Mutating a minibinder against a bacterial nucleotidyltransferase

Target sequence: MKPIHTEEVQRILILLQLDAQRLMERIKKREKEYLHRFNISRTRSHFKDIFANRYEEISISTLKNISEEVIISADNFYTQADNLHWYFKQTEDMGVAAEDYCAKTICDIQAAYNTLTAFLRAEITGETE

Starting binder sequence: HYTKKELTIESKRIYNDLYQVMKGGTTKKEINALKIKHRVLKDEAKAIGEKKLEEFFRKTARIFKELLQ

Folding the sequences together gives this model.
């Protein structure tokens, strides 16, 4: 039951949960700020700070100890966040079409985040018998 | 009724199903149906001795149960 769940794996799962949570919070905070400003003259380096994460620092050998469902849902979440970051890097105009894309994409990221946290919570708490 | 291949296919569908639930618009009735479906899939996996699939569907059934609360 707990043999596949060492203290080291538990720490990794908690760090992943915290990293995902903080990334989601930064994205949601900037969505509010973005929606209050219809014309943004922000530099692309500003978006680097928003999308910074520690997921990239996790080694492949460390990931082998984590369940397939956590890996898949984490990949989905971070890939969608990266897609939004890429969109901001390539888009100089944040007009009405960009606002609609951003809002829709953030909703999708939120759903991916909720999916990831559901699996993380289940794995961190372990058996529920 | 369920083979290992069929159970494996169902286990891959969960990622999209759960994602769609998390996007919203899914009724509590539909979420309850998914919970019941995954409890059945868990029992079917147990019946054919697929311990990994059984544990997976137990986890997903629990997730849907918690979403109803």
């Amino acid at each position: 039951m707990k043999p596949i769940h060492t203290e080291e794996v538990q720490r990794i799962l908690i760090l992943l949960q915290l990293d995902a949570q903080r990334l989601m919070e930064r994205i949601k905070k900037r969505e509010k700020e973005y929606l209050h400003r219809f014309n943004i003259s922000r530099t692309r380096s500003h978006f680097k700070d928003i999308f910074a994460n520690r997921y990239e620092e996790i080694s492949i050998s460390t990931l082998k100890n984590i369940s397939e469902e956590v890996i898949i849902s984490a990949d989905n979440f971070y890939t969608q966040a990266d897609n939004l970051h890429w969109y901001f890097k390539q888009t100089e105009d944040m007009g009405v079409a960009a606002e609609d894309y951003c809002a829709k994409t953030i909703c999708d990221i939120q759903a991916a985040y909720n999916t990831l946290t559901a699996f993380l919570r289940a794995e961190i708490t372990g058996e529920t018998e | 009724h369920y083979t290992k291949k069929e159970l494996t296919i169902e286990s891959k569908r969960i990622y999209n199903d759960l994602y769609q639930v998390m996007k919203g618009g899914t009724t509590k009735k539909e979420i309850n149906a998914l919970k019941i479906k995954h409890r059945v899939l868990k029992d079917e996996a147990k019946a054919i001795g697929e311990k990994k699939l059984e544990e997976f569907f137990r986890k997903t059934a629990r997730i849907f149960k918690e979403l109803l609360q």

The site on this bacterial nucleotidyltransferase was mostly helical, with a hydrophobic patch around Ile72, Ala118 and Phe119, acidic residues at its edges, and the chain's acidic tail nearby. The 69-residue minibinder met it with helices 1 and 3. All structures and binding changes here are a computational model's predictions, not observations.

A script chose the mutations, and each step was compared with the parent, the best design up to that point.

Step 1. Y15L+M22L+F56K — predicted call: far worse. In the parent, the binder's Tyr15 lay against target Glu69, Ile72 and Phe119, its Met22 against Ala111, Asn114 and Thr115, and its Phe56 against Glu69. The variant could not be placed reliably on the target. Losing two aromatic rings probably removed useful packing, though no single mutation could be blamed.

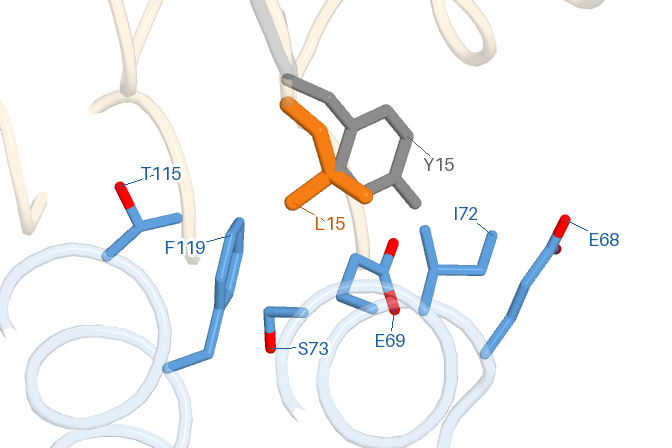
Y15L near target Glu69, Ile72 and Phe119, with the old side chain in gray, the new one in orange and target residues in blue. Throughout, dashed lines are the polar contacts of just the one model drawn; a bond that most other predictions lack is treated as absent in the text.

Step 2. For this binder, R62S+I63K was predicted to hinder binding severely. On helix 3, Arg62 had hydrogen-bonded to target Thr125 and the Gly126 backbone, while Ile63 rested on Ala118 and Phe119. No convincing pose emerged. Serine lacks arginine's reach, and lysine brings charge to a greasy surface, so either could have contributed.

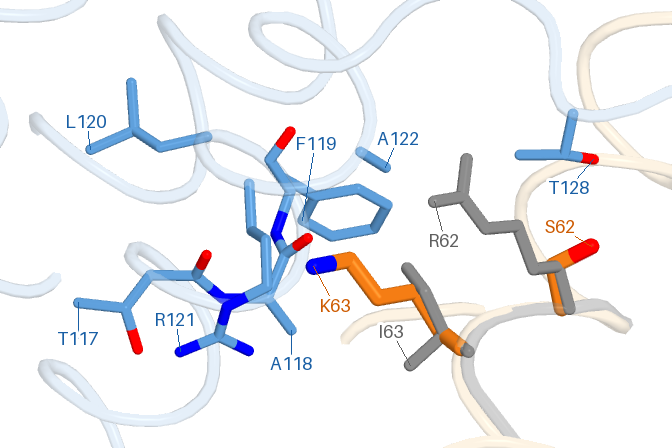
R62S+I63K laid onto the parent's pose, near target Ala118, Phe119 and Ala122.

Step 3. For the Y19N+E55R variant, the predicted strength of binding grew. The binder's Tyr19 had hydrogen-bonded to target Gln80 and the Asp108 backbone and covered Ala111 and Ala112; Asn19 only grazed those alanines and Thr115. Position 55 made no lasting contact as either residue. The contacts did not explain the gain, although swapping a negative charge for a positive one might suit this acidic site. Both mutations were kept.

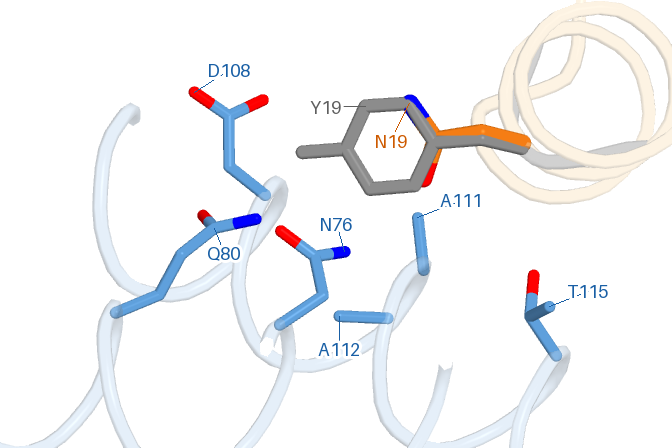
Y19N near target Gln80, Asp108, Ala111 and Ala112.

Step 4. In the Y15A variant, the binder's predicted hold on the target was much weaker. Alanine removed the helix 1 ring that had spanned target Glu69, Ile72 and Phe119, and the binder no longer had a well-defined position. This lone mutation suggested that Tyr15 was an anchor.

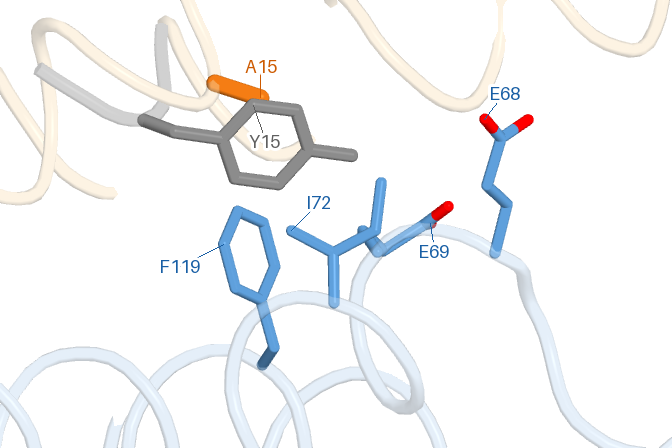
Y15A near target Glu69, Ile72 and Phe119.

Step 5. Carrying K29E+F56K+I63K, the modelled complex appeared far less stable than the parent's. The binder sat differently, with Glu29 on helix 2 newly touching target Thr125. Neither new lysine engaged the target, whereas Phe56 had met Glu69 and Ile63 had met Ala118, Phe119 and Ala122. Charging up this hydrophobic face was a plausible cause, though the three mutations were not separated.

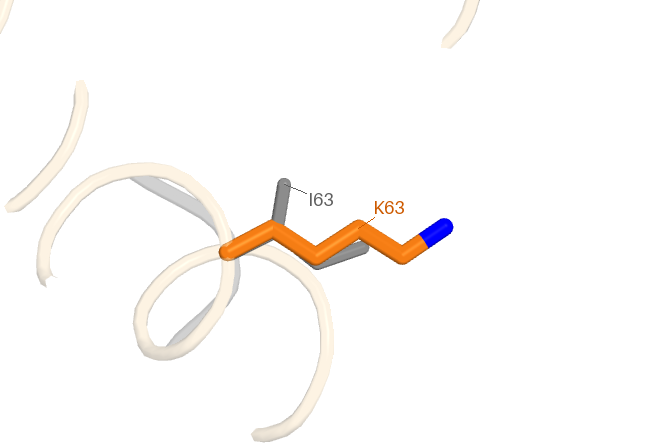
I63K with the old binder laid onto the new pose, and no target residue near enough to draw.

Step 6. In the Y15E+L18W variant, the predicted interaction was greatly weakened, and the pose became uncertain. The binder's Tyr15 and Leu18 had both pressed against target Phe119, with Leu18 also reaching Thr115. Glutamate may have been repelled by target Glu69, and tryptophan may have been too bulky.

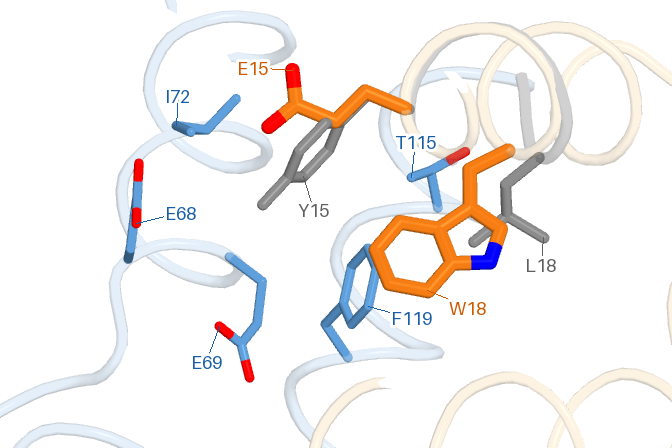
Y15E+L18W laid onto the parent's pose, near target Glu69, Ile72, Thr115 and Phe119.

Step 7. K59N — predicted call: far worse. From helix 3, Lys59 had formed salt bridges with target Glu69 and Glu123 while lying along Ala122. With asparagine, no dependable binding arrangement was found. A short, neutral side chain presumably could not replace one that linked acids on two target helices.

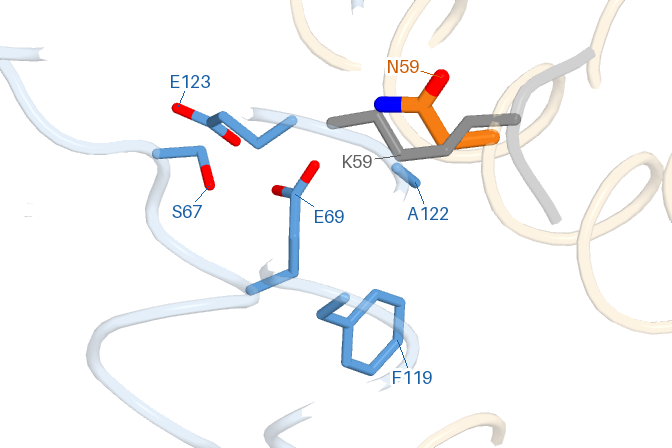
K59N near target Glu69, Ala122 and Glu123.

Step 8. For this binder, E54L was predicted to hinder binding. Neither glutamate nor leucine at this helix 3 position touched the target consistently, and the binder's Arg62 even gained a hydrogen bond to target Thr125. The contacts left the loss unexplained.

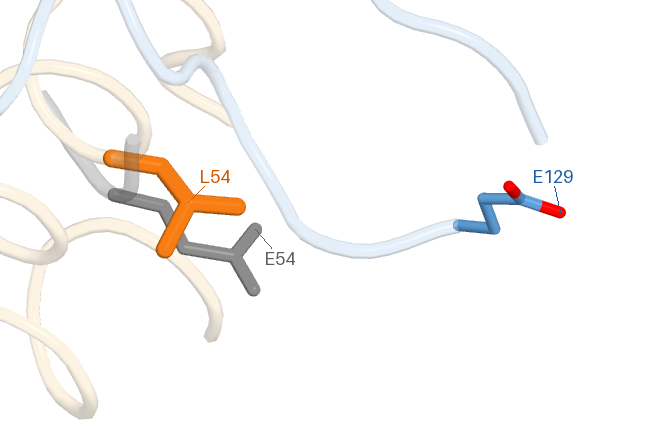
E54L near target Glu129.

Step 9. For the K23I variant, the predicted strength of binding persisted at about the parent's level. Lys23 on helix 1 had paired with target Asp108, while isoleucine merely brushed Ala111. Elsewhere, the binder's Arg55 and Arg58 picked up target Glu127, and Arg62 bonded to the Gly126 backbone. The lost salt bridge was either dispensable or offset by these gains. Lys23 stayed.

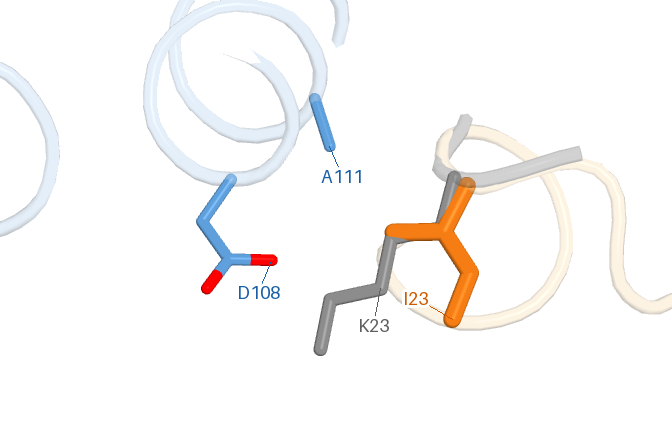
K23I near target Asp108 and Ala111.

Step 10. In the H38S variant, the binder's predicted hold on the target was stronger. Neither residue at this helix 2 position had a stable target contact, but the interface shifted. The binder's Tyr15 traded target Glu69 for Ser73 and Thr115, Asn19 gained a hydrogen bond to Thr115, and Ile63 let go of Ala122. The effect was probably indirect, perhaps through how the binder's helices settled together. H38S joined the parent.

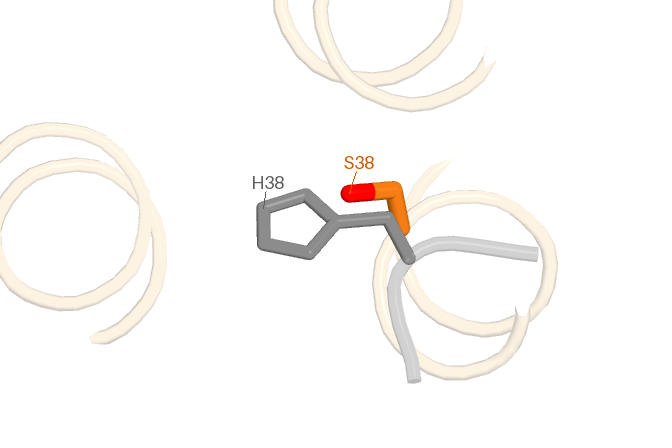
H38S, with no target residue near enough to draw.

Step 11. Carrying I63V, the modelled complex appeared less stable than the parent's. The binder's Ile63 had reached both target Ala118 and Phe119; valine, one carbon smaller, kept only Ala118. Being hydrophobic was apparently not enough without the length to reach the ring.

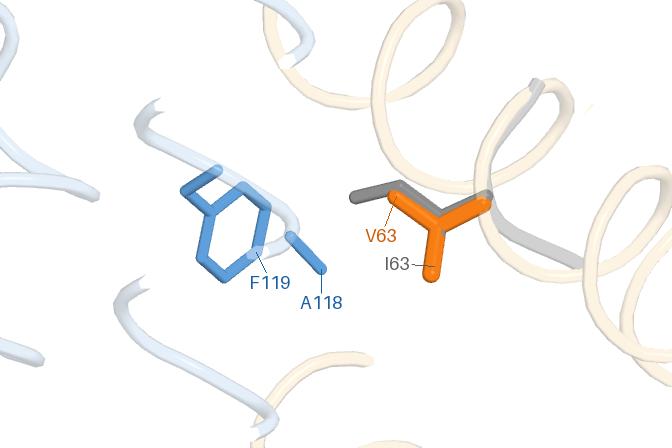
I63V near target Ala118 and Phe119.

Step 12. In the E66Q variant, the predicted interaction was essentially preserved. Neither side chain near the end of helix 3 held on to the target, and the binder's Arg62 added packing against target Ala122. The charge at position 66 seemed to matter little in this parent, which remained in place.

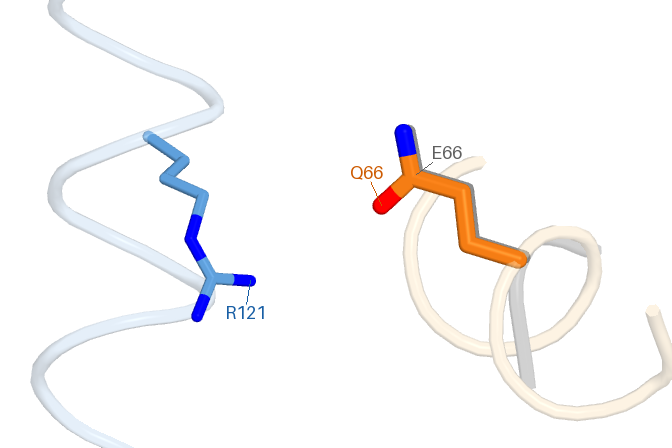
E66Q near target Arg121.

Step 13. Y15F+I63G+K65R — predicted call: far worse. The binder's Tyr15 had contacted target Ile72, Ser73, Thr115 and Phe119, and Ile63 had covered Ala118 and Phe119, while Lys65 had no regular partner. The variant's placement was unreliable. Glycine was a natural suspect, since it removes the side chain and destabilizes helices, but the other mutations could not be cleared.

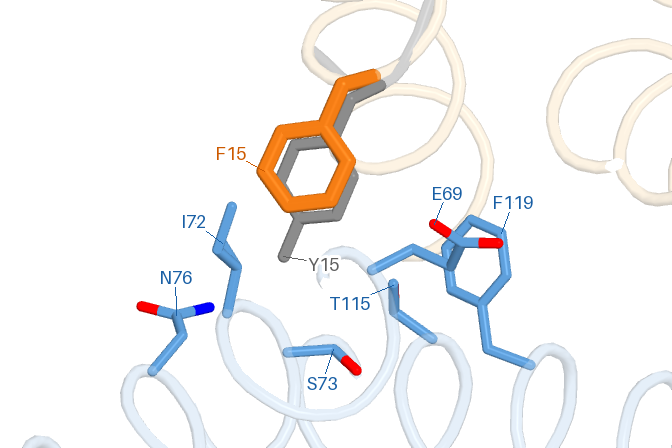
Y15F, with the variant laid onto the parent's pose, near target Ile72, Ser73, Thr115 and Phe119.

Step 14. For this binder, L18F was predicted to hinder binding severely. Leu18 on helix 1 had touched target Phe119, and phenylalanine reached Thr115 and Ala118 as well. The broader contact did not account for the loss. Perhaps the ring crowded a space that leucine already fitted, which would also agree with the tryptophan variant in step 6.

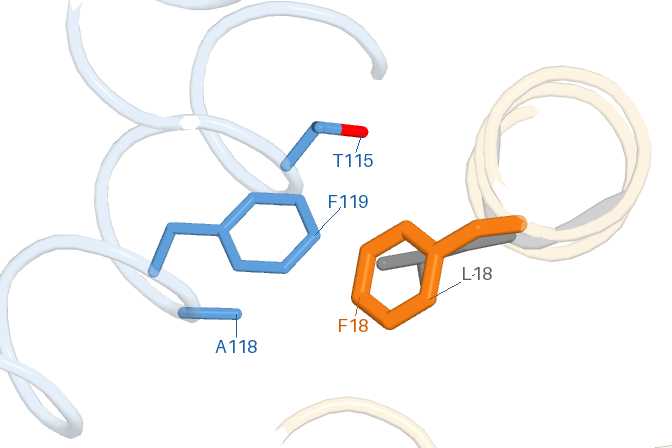
L18F near target Thr115, Ala118 and Phe119.

Step 15. For the N19Y+T26S+R58S variant, the predicted strength of binding grew. Replacing Asn19 and its hydrogen bond to target Thr115, Tyr19 recovered its bonds to Gln80 and the Asp108 backbone and its packing on Ala111 and Ala112. Loop position 26 remained out of contact. Arg58's salt bridge to target Glu127 gave way to Ser58 lying against Thr128 and hydrogen-bonding to the Glu129 backbone. The binder's Arg39 and Lys42 also engaged Glu129, and Arg62 took over Glu127. The restored ring, the closer fit to the tail, or both could have helped. All three mutations were carried forward.

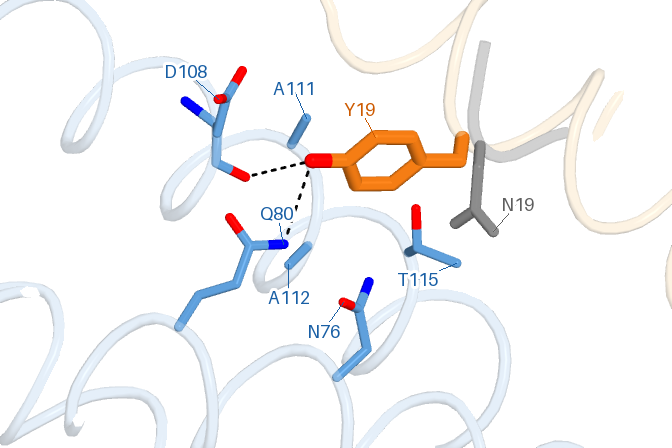
N19Y near target Gln80, Asp108, Ala111 and Ala112.

Step 16. In the M22R variant, the binder's predicted hold on the target was much weaker. Met22 on helix 1 had lain across target Ala111, Asn114 and Thr115. Arginine found no lasting partner, and the binder adopted another pose. This shallow, uncharged surface probably suited a flexible hydrophobic chain better than a charged one.

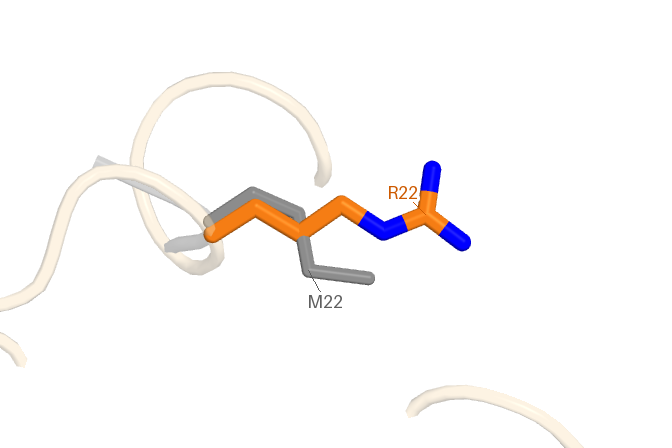
M22R with the old binder laid onto the new pose, and no target residue near enough to draw.

Step 17. Carrying R55E+S58Q, the modelled complex appeared about as stable as the parent's. Binder position 55 stayed out of contact, and Gln58 kept target Thr128 but lost serine's bonds to Glu129. The binder's Lys42 and Lys65 also released Glu129, while Arg39 packed against it and Arg62 bonded to Thr125 and the Glu127 backbone. A like-charge approach between binder Glu66 and target Glu127 disappeared. The tail seemed to accept several arrangements, and the parent stood.

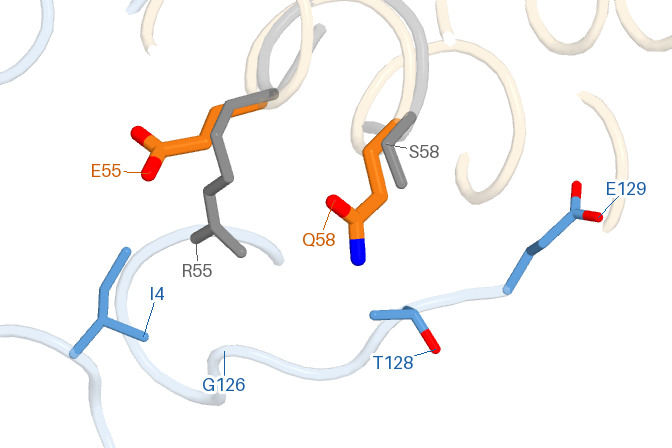
R55E+S58Q near target Gly126, Thr128 and Glu129.

Step 18. In the S58A variant, the predicted interaction was roughly preserved. Ala58 still touched target Thr128, but the hydrogen bonds from binder positions 58 and 42 to the Glu129 backbone vanished, as did the close approach of binder Glu66 to target Glu127. Those bonds were apparently not essential, and Ser58 was retained.

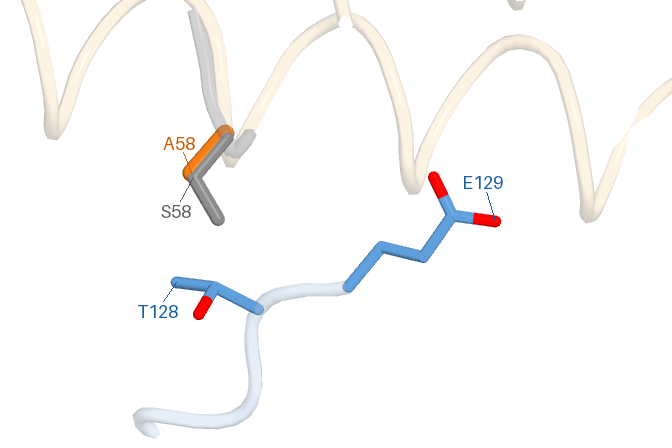
S58A near target Thr128 and Glu129.

The best design came from step 15. It differed from the start by T26S+H38S+E55R+R58S, position 19 having returned to tyrosine. Its interface was modelled with confidence, and it was predicted to bind far better than the starting binder.

Final binder sequence: HYTKKELTIESKRIYNDLYQVMKGGSTKKEINALKIKSRVLKDEAKAIGEKKLERFFSKTARIFKELLQ

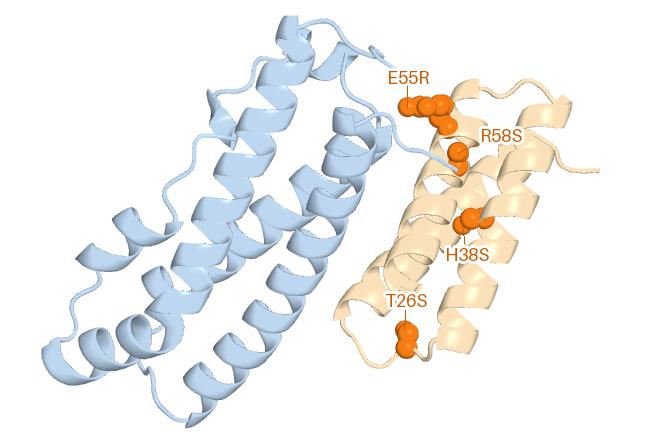
The whole final complex, with the target in pale blue, the binder in pale orange and side chains that differ from the start as orange spheres.

For this target, the predictions favored a closely fitted hydrophobic core around its Phe119. On the binder, that meant a large ring at Tyr15, a medium aliphatic chain at Leu18 and the full reach of Ile63, with Met22 covering the target's neighboring Ala111 and Thr115. The long, positive Lys59 was favored between target Glu69 and Glu123. The binder's Phe56 and Arg62 also sat in the final interface, but were changed only alongside other residues.

The edges looked more forgiving. Binder positions 23, 58 and 66 tolerated substitutions, and both tyrosine and asparagine at 19 appeared in improved designs. Basic binder residues lined the target's acidic tail, though no particular bond there was shown to be necessary. The predictions argued against shrinking Tyr15 or Ile63, enlarging Leu18, replacing Lys59 with a short neutral residue, or putting charge on the hydrophobic face. Positions away from the interface also deserved attention, since H38S and E54L moved predicted binding in opposite directions.